# Minibinder design against an elongation factor EFG domain-containing protein from Gammaproteobacteria

Target sequence: MDSKEVAFVNAGRKAFLDAVSNAKPLVLEPMVDLEIAVPADSMGDITGDLSSRRGRVASTDAASGGRMVISGQAPLAEMGDYQSRLKSVTGGEGSYTMEFAGYEPAPAAVQKSLMASFEHPEDE

Starting binder: DPLSEERKRELRERFAIIAKELYREFQELIRAARRGGAEISGFEDNEDLRELFSEAAKNFEKYIQ

In silico complex, binder last:
């Protein structure tokens, strides 16, 4: 390919990549709604663990038998080991349900990785 | 020397080939993101993709002026 053809190919790629950049794409990650039932004396450990997973607590409610129900939300990516963690923290007495709650923008580090991929789509 | 209209027509035809290849690669990026459980906002349907191609064509016209 001569130098004029290389310049043309680069202009074509640039025109396309400029259009992608102008669309301002965002990576979105799946979020889940959580309902977590635990003994009341485990509440601090459970809420701290949820916070470490980029989660948030929406509400807490008392239940019978000295138990609490925590309603919250967290990224699905942080929940892969949660069944084991919950059982360990609560001595086997905790339980939870998880339902898909929609998408939210992923952390900035993930967004940077996506933008780099857009800039070099044919390097592979 | 300014580009002739014949040369511009040739460049537009070749741009269409490059744009089609890049469009296919971008669709695969979106599919890969979905396989990993993610979405990419702004590219949810075919109308978004047509607008992308139209904008790319407009950018290309600026480069061959």
């Amino acid at each position: 390919m001569d130098s004029k053809e290389v310049a043309f190919v680069n202009a074509g790629r640039k025109a396309f990549l400029d259009a992608v950049s102008n669309a301002k794409p965002l990576v979105l990650e799946p979020m889940v709604d959580l309902e977590i039932a635990v003994p009341a004396d485990s509440m601090g450990d459970i809420t701290g663990d949820l916070s470490s997973r980029r989660g948030r607590v929406a509400s807490t409610d008392a239940a019978s038998g000295g138990r609490m129900v925590i309603s919250g939300q967290a990224p699905l990516a942080e929940m892969g080991d949660y069944q084991s963690r919950l059982k360990s923290v609560t001595g086997g007495e905790g339980s939870y349900t998880m339902e898909f709650a929609g998408y939210e923008p992923a952390p900035a580090a993930v967004q940077k990785s996506l933008m780099a991929s857009f800039e070099h789509p044919e390097d592979e | 020397d300014p580009l002739s209209e014949e040369r511009k027509r040739e460049l537009r035809e070749r741009f269409a080939i490059i744009a089609k290849e890049l469009y296919r690669e971008f669709q695969e990026l979106i599919r890969a993101a979905r396989r990993g459980g993610a979405e990419i906002s702004g590219f949810e349907d075919n109308e978004d993709l047509r607008e992308l191609f139209s904008e790319a064509a407009k950018n290309f016209e600026k480069y061959i002026q």

Every structure and outcome here is a computed prediction, and no binding has been measured.

Design 1. I18F, in the binder's first helix, ranks lower than the starting design. Neither sequence can be placed reliably on the target, so there are no contacts to explain the difference. The starting design remains the current lead.

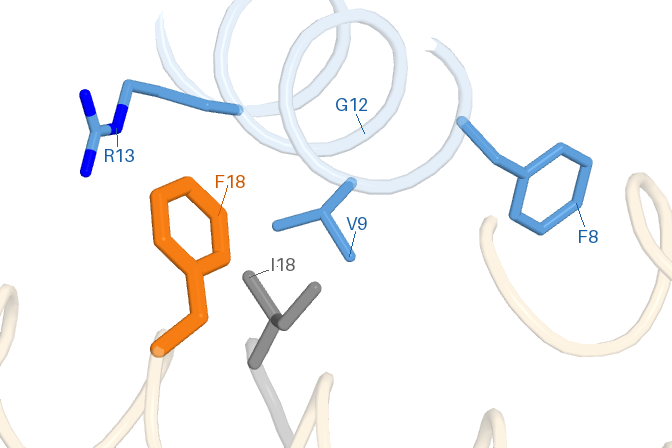
I18F near target Phe8, Val9, Gly12 and Arg13, with the old side chain gray, the new one orange and target residues blue, as in all close-ups. Only one of the repeated predictions is pictured each time, with dashes for its possible hydrogen bonds; the description keeps to bonds found in a majority of the models.

Design 2. A38L, in the loop between the binder's helices, is predicted to strengthen binding. The binder now adopts a well-defined position, with Leu38 resting against target strand residues Val27 and Glu29. Leucine's longer nonpolar side chain probably anchors the loop where alanine cannot reach. This becomes the current lead.

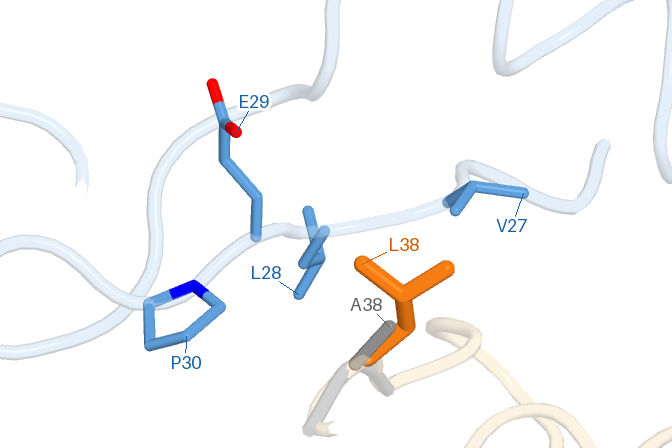
A38L beside target Val27, Leu28, Glu29 and Pro30.

Design 3. L52V, in the second helix, is computed to be unfavorable. Binder Leu52 covers a hydrophobic patch formed by target Phe16, Ala19 and Val20, and with valine the docking becomes uncertain. Valine is shorter and less suited to helices, either of which could matter. Leu52 stays.

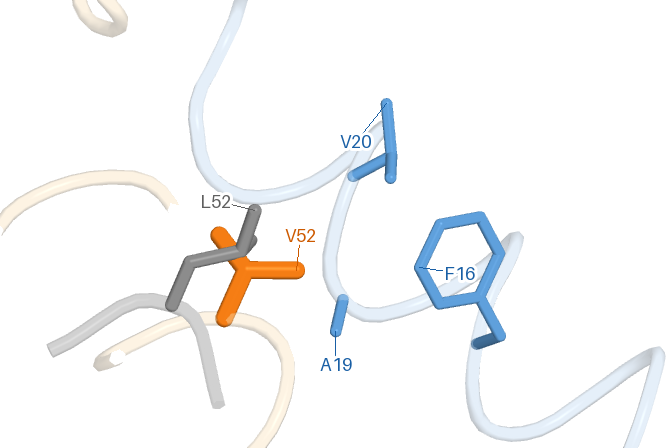
L52V beside target Phe16, Ala19 and Val20.

Design 4. L29I, in the first helix, ranks lower. In the current lead, binder Leu29 touches target Leu114 and Phe118, whereas the mutant has no dependable placement. Isoleucine is the same size but branches next to the backbone, so shape is the likely problem, and the mutation is dropped.

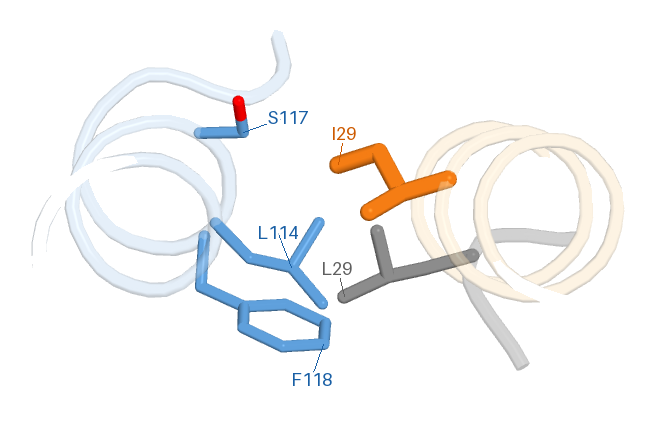
L29I near target Leu114, Ser117 and Phe118.

Design 5. L22M, I40P and Y63L together rank far lower, and the binder loses its defined position. In the current lead, Leu22 meets target Arg13 and Phe16, and Ile40 meets target Leu114. Binder Tyr63 lies against target Lys14 and Ala15 and hydrogen-bonds to Asp18. Leucine cannot make that bond, and proline may distort the loop, but the effects cannot be separated. None is kept.

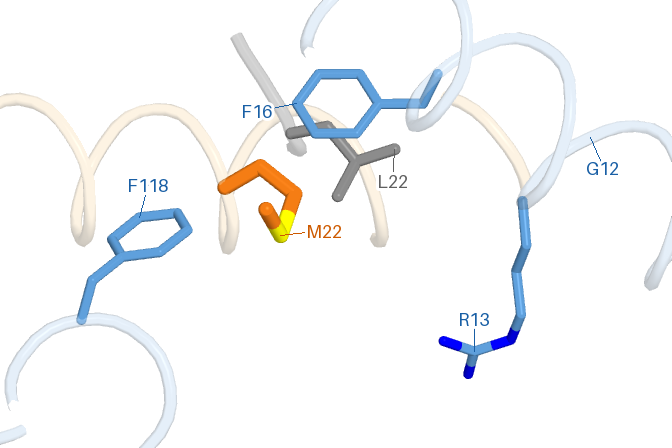
L22M near target Gly12, Arg13, Phe16 and Phe118.

Design 6. L52M is predicted to weaken binding. As with valine, the binder no longer docks convincingly. Since both a shorter side chain and a longer, more flexible one fare worse, the patch at target Phe16, Ala19 and Val20 seems to prefer leucine's particular shape. The current lead stands.

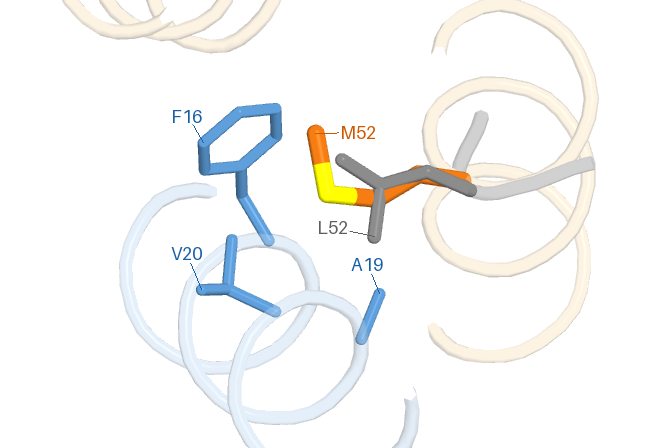
L52M beside target Phe16, Ala19 and Val20.

Design 7. Combining R14K, A33L and F60Y is computed to be favorable. Binder Lys14 retains arginine's salt bridge to target Glu5 but loses its contact with Phe8. Binder Tyr60 also leaves target Phe8, settling over Ala11, Gly12 and Ala15, whose small size leaves room for a ring. At binder position 33, a faint contact moves from target Leu114 to Val27. Elsewhere, binder Ile40 gains target Pro25 and binder Tyr63 gains Ala11. No single mutation can be credited, and all three enter the current lead.

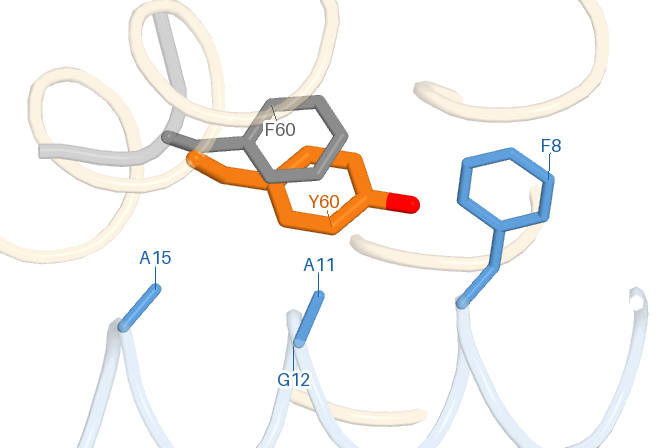
F60Y beside target Phe8, Ala11, Gly12 and Ala15.

Design 8. With L29V, E55D and A56R, the binder ranks far lower and cannot be placed with confidence. Valine shortens the side chain facing target Leu114 and Phe118, and aspartate shortens the one beside target Ala19. Arginine brings bulk and charge to where binder Ala56 fits against target Phe16. Any of these could disrupt the interface, and the set is discarded.

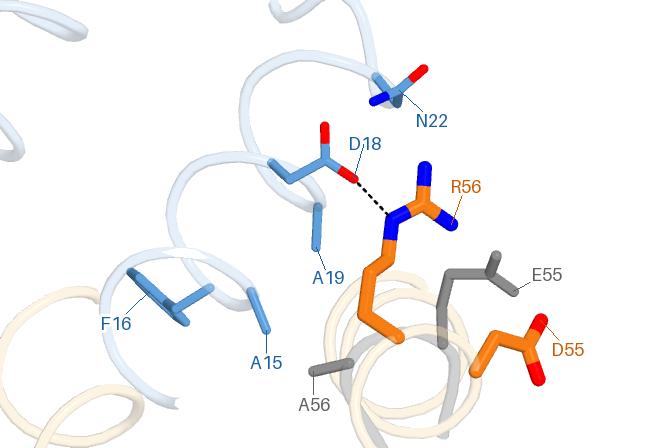
A56R and E55D near target Ala15, Phe16, Asp18, Ala19 and Asn22.

Design 9. The mutations Y23F, F43L and A56G rank lower as a group. Binder position 23 loses its contact with target Phe16. In the loop, Phe43 sits against target Ala23 and Pro25, while its leucine replacement only grazes Val20, Pro25 and Phe118. Binder Gly56 likewise only skims target Phe16 and its neighbors. Some contacts form elsewhere, but binder Asn59 loses its hydrogen bond to the backbone of target Ala15. Smaller side chains probably loosen the fit, and the current lead is retained.

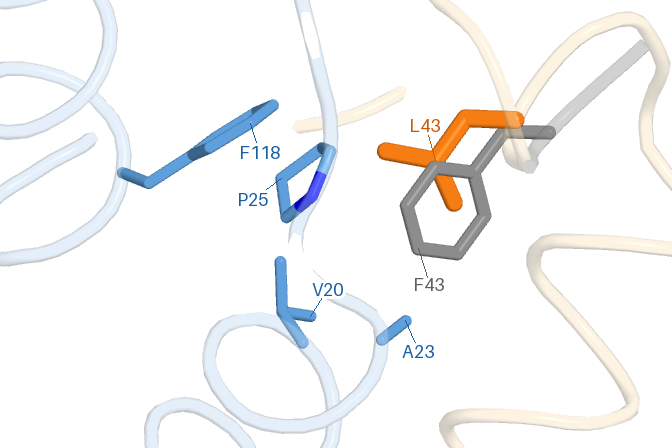
F43L near target Val20, Ala23, Pro25 and Phe118.

Design 10. L11V, L33I and E39I are jointly predicted to weaken binding. Binder Val11 no longer reaches target Phe8, although other binder residues move onto that ring. Binder Ile33 gains target Leu114 as Ile40 loses it. Binder Ile39 preserves glutamate's backbone hydrogen bond to target Leu28 and its contacts with Leu28 and Tyr103. These exchanges do not clearly explain the decline, and none of the mutations is adopted.

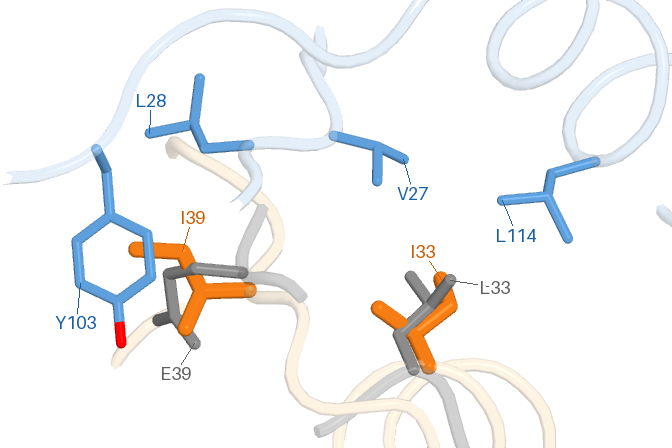
E39I and L33I near target Val27, Leu28, Tyr103 and Leu114.

Design 11. L29F ranks higher. Binder Phe29 keeps leucine's contacts with target Leu114 and Phe118 and extends to Met115. Binder Leu33 also engages target Leu114, while Ile40, Glu55 and Tyr63 each give up a contact. A broad ring appears to fill this hydrophobic site better than leucine or isoleucine, and the design becomes the current lead.

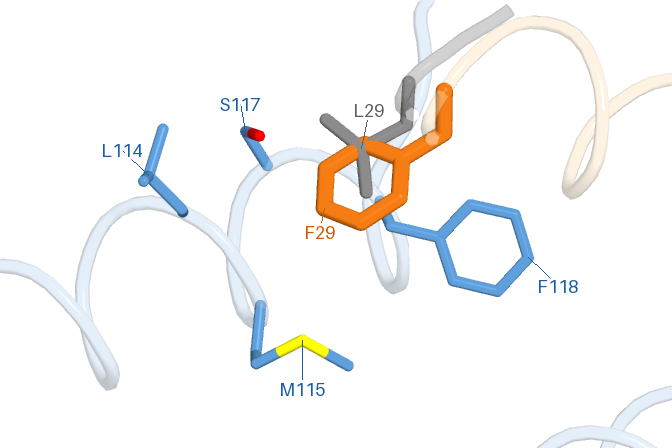
L29F beside target Leu114, Met115, Ser117 and Phe118.

Design 12. K14R, Y23L and Y60F together are predicted to strengthen binding. The restored binder residues Arg14 and Phe60 both return to target Phe8, with Phe60 leaving Ala11, Gly12 and Ala15, and the salt bridge to Glu5 persists. Binder Leu23 makes firm contact with target Phe16, which tyrosine only brushes in the preceding lead. Binder Ile18 also gains target Phe8, while Tyr63 trades target Lys14 and Asp18 for Ala11. Better coverage of the two target rings may explain the gain, and all three mutations carry forward.

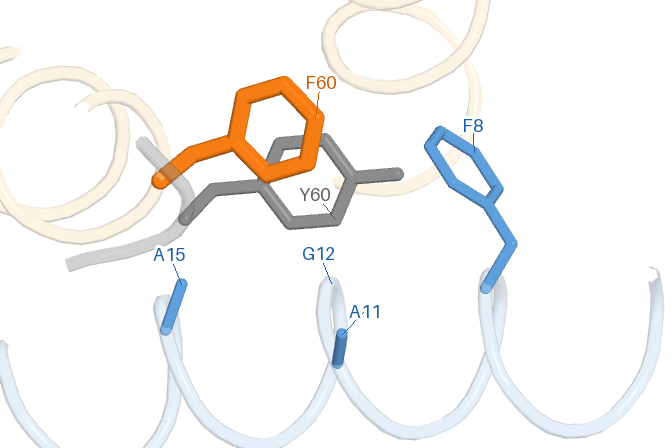
Y60F beside target Phe8, Ala11, Gly12 and Ala15.

Design 13. The combination of L22Y, L38I and N59Q is computed to be unfavorable. Binder Tyr22 keeps leucine's contacts with target Arg13 and Phe16. However, Ile38 has only glancing contacts where Leu38 rests on target Val27 and Glu29. Binder Gln59 touches target Ala15 and Asp18 but lacks asparagine's hydrogen bond to the Ala15 backbone. These losses may outweigh new contacts from binder Ile40 and Glu55. The current lead is unchanged.

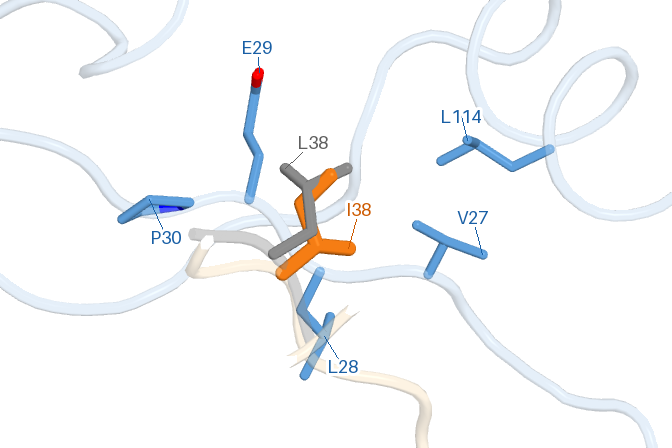
L38I near target Val27, Leu28, Glu29, Pro30 and Leu114.

Design 14. F60I ranks far lower. Binder Ile60 still touches target Phe8 and adds Ala11 and Ala15, while the distant binder Glu39 loses its nonpolar contact with target Leu28. These changes hardly account for so large a drop. Both phenylalanine and tyrosine appear here in improved designs, which suggests that a flat aromatic ring matters. Phe60 stays.

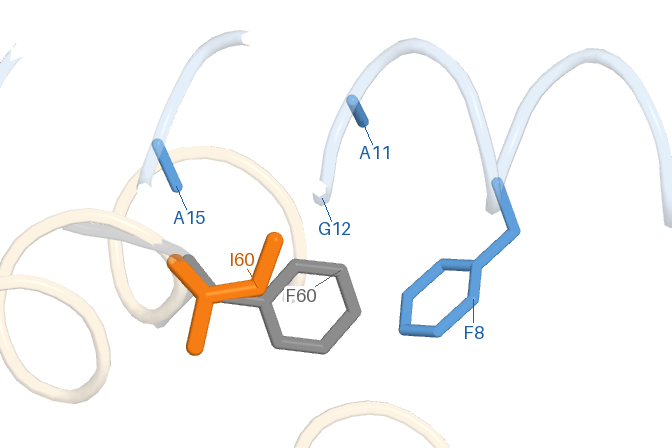
F60I beside target Phe8, Ala11, Gly12 and Ala15.

Design 15. F26I, in the first helix, is predicted to weaken binding. Binder Phe26 spans target Phe16, Val20 and Phe118, bridging two target helices. Isoleucine misses Val20, and binder Phe29 loses target Met115, although binder Ala19 gains target Phe16. The smaller side chain probably underfills the site, so Phe26 is kept.

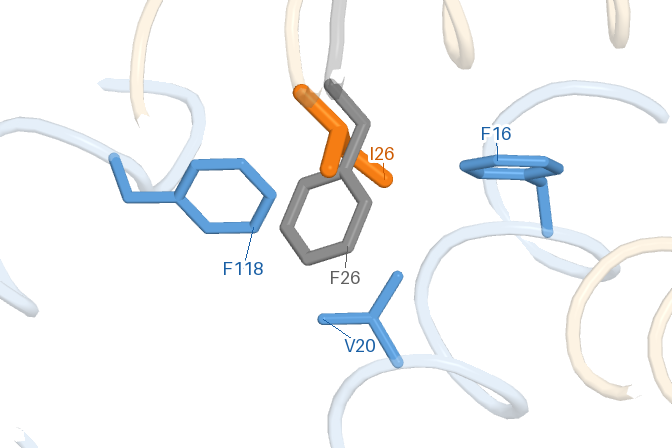
F26I among target Phe16, Val20 and Phe118.

Design 16. Introducing F15S, L23R and E39T is computed to be strongly unfavorable. Binder Phe15 covers target Gly12 and Ala15, whereas serine only skims Phe8 and Val9. Binder Arg23 keeps little of leucine's contact with target Phe16. Binder Thr39 preserves the interactions with target Leu28 and Tyr103. The two polar replacements on the hydrophobic face are the likeliest causes, though neither is tested alone, and the set is dropped.

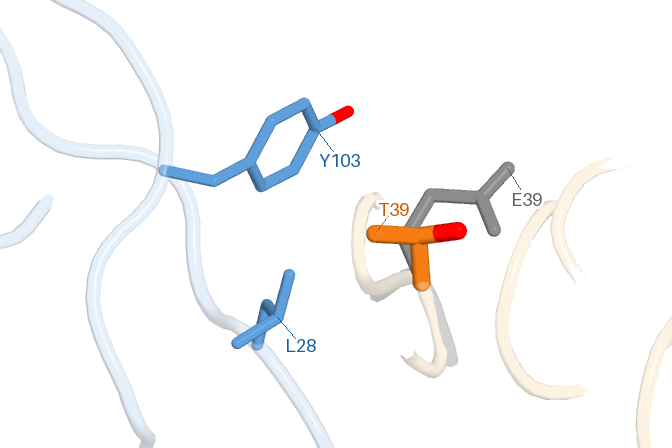
E39T beside target Leu28 and Tyr103.

Design 17. I18L, S41A and E55Q leave the ranking about the same. Binder Leu18 holds target Phe8 and exchanges Val9 for Gly12. Binder Ala41 keeps the backbone hydrogen bond to target Leu26 but lacks the extra one from serine's hydroxyl. Binder Gln55 sits more firmly against target Ala19, and Tyr63 regains target Lys14 and its bond to Asp18. The changes may each be minor or may cancel out, and the current lead stays.

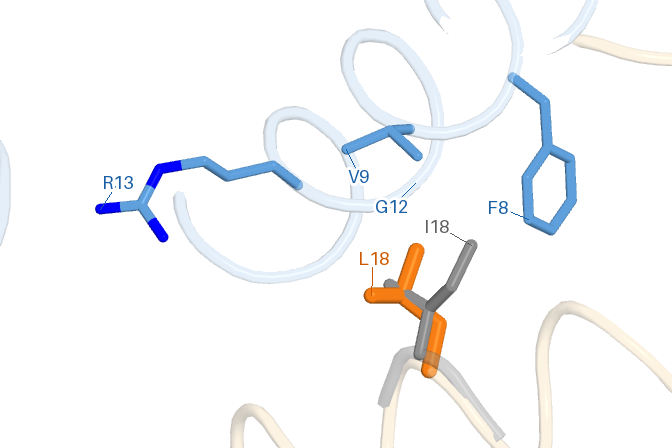
I18L near target Phe8, Val9, Gly12 and Arg13.

Design 18. S41I ranks lower. The backbone hydrogen bond to target Leu26 survives, but the hydroxyl's bond is lost. Binder Ile41 contacts target Leu28 while Glu39 loses its side-chain contact there. Since alanine also lacks a hydroxyl and appears tolerated, isoleucine's bulk is the more plausible cause. Ser41 is retained.

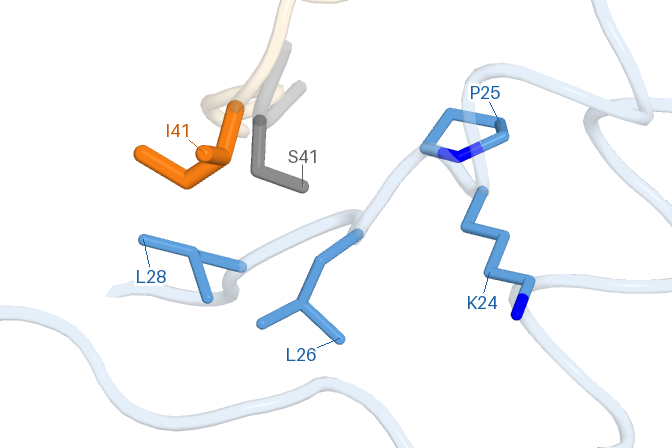
S41I near target Lys24, Pro25, Leu26 and Leu28.

Design 12 is the best overall. It ranks far higher than the starting design, has a confidently predicted interface, and carries Y23L, L29F, A33L and A38L.

Final binder: DPLSEERKRELRERFAIIAKELLREFQEFIRALRRGGLEISGFEDNEDLRELFSEAAKNFEKYIQ

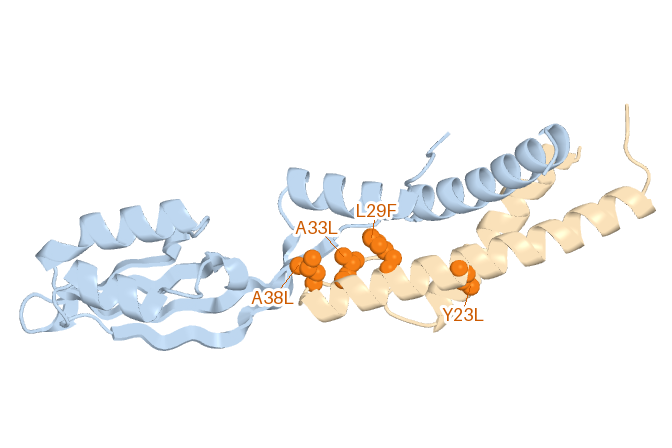
The final complex, with the target pale blue, the binder pale orange and side chains that differ from the start as orange spheres.

The predictions favor a closely fitted, mostly hydrophobic binder face. Around target Phe8, they favor an aromatic residue at binder position 60, accompanied by Leu11, Ile18 and a positive side chain at 14 that pairs with target Glu5. Binder Phe15 covers target Gly12 and Ala15, and Asn59 bonds to the Ala15 backbone. Target Phe16 is surrounded by binder Leu22, Leu23, Phe26, Leu52 and the small Ala56, while binder Phe29 and Leu33 cover the helix bearing target Leu114. Single mutations give the clearest support for Phe26, Phe29, Leu38, Leu52 and Phe60.

In the binder's loop, the models favor Leu38 against target Val27 and Glu29, Phe43 by target Pro25, and backbone hydrogen bonds from positions 39 and 41 to target Leu28 and Leu26, with a small side chain at 41. They disfavor isoleucine at binder positions 26, 29, 41 and 60, and valine or methionine at 52. On the less direct evidence of combined mutations, polar or charged residues at 15, 23 and 56 also look best avoided.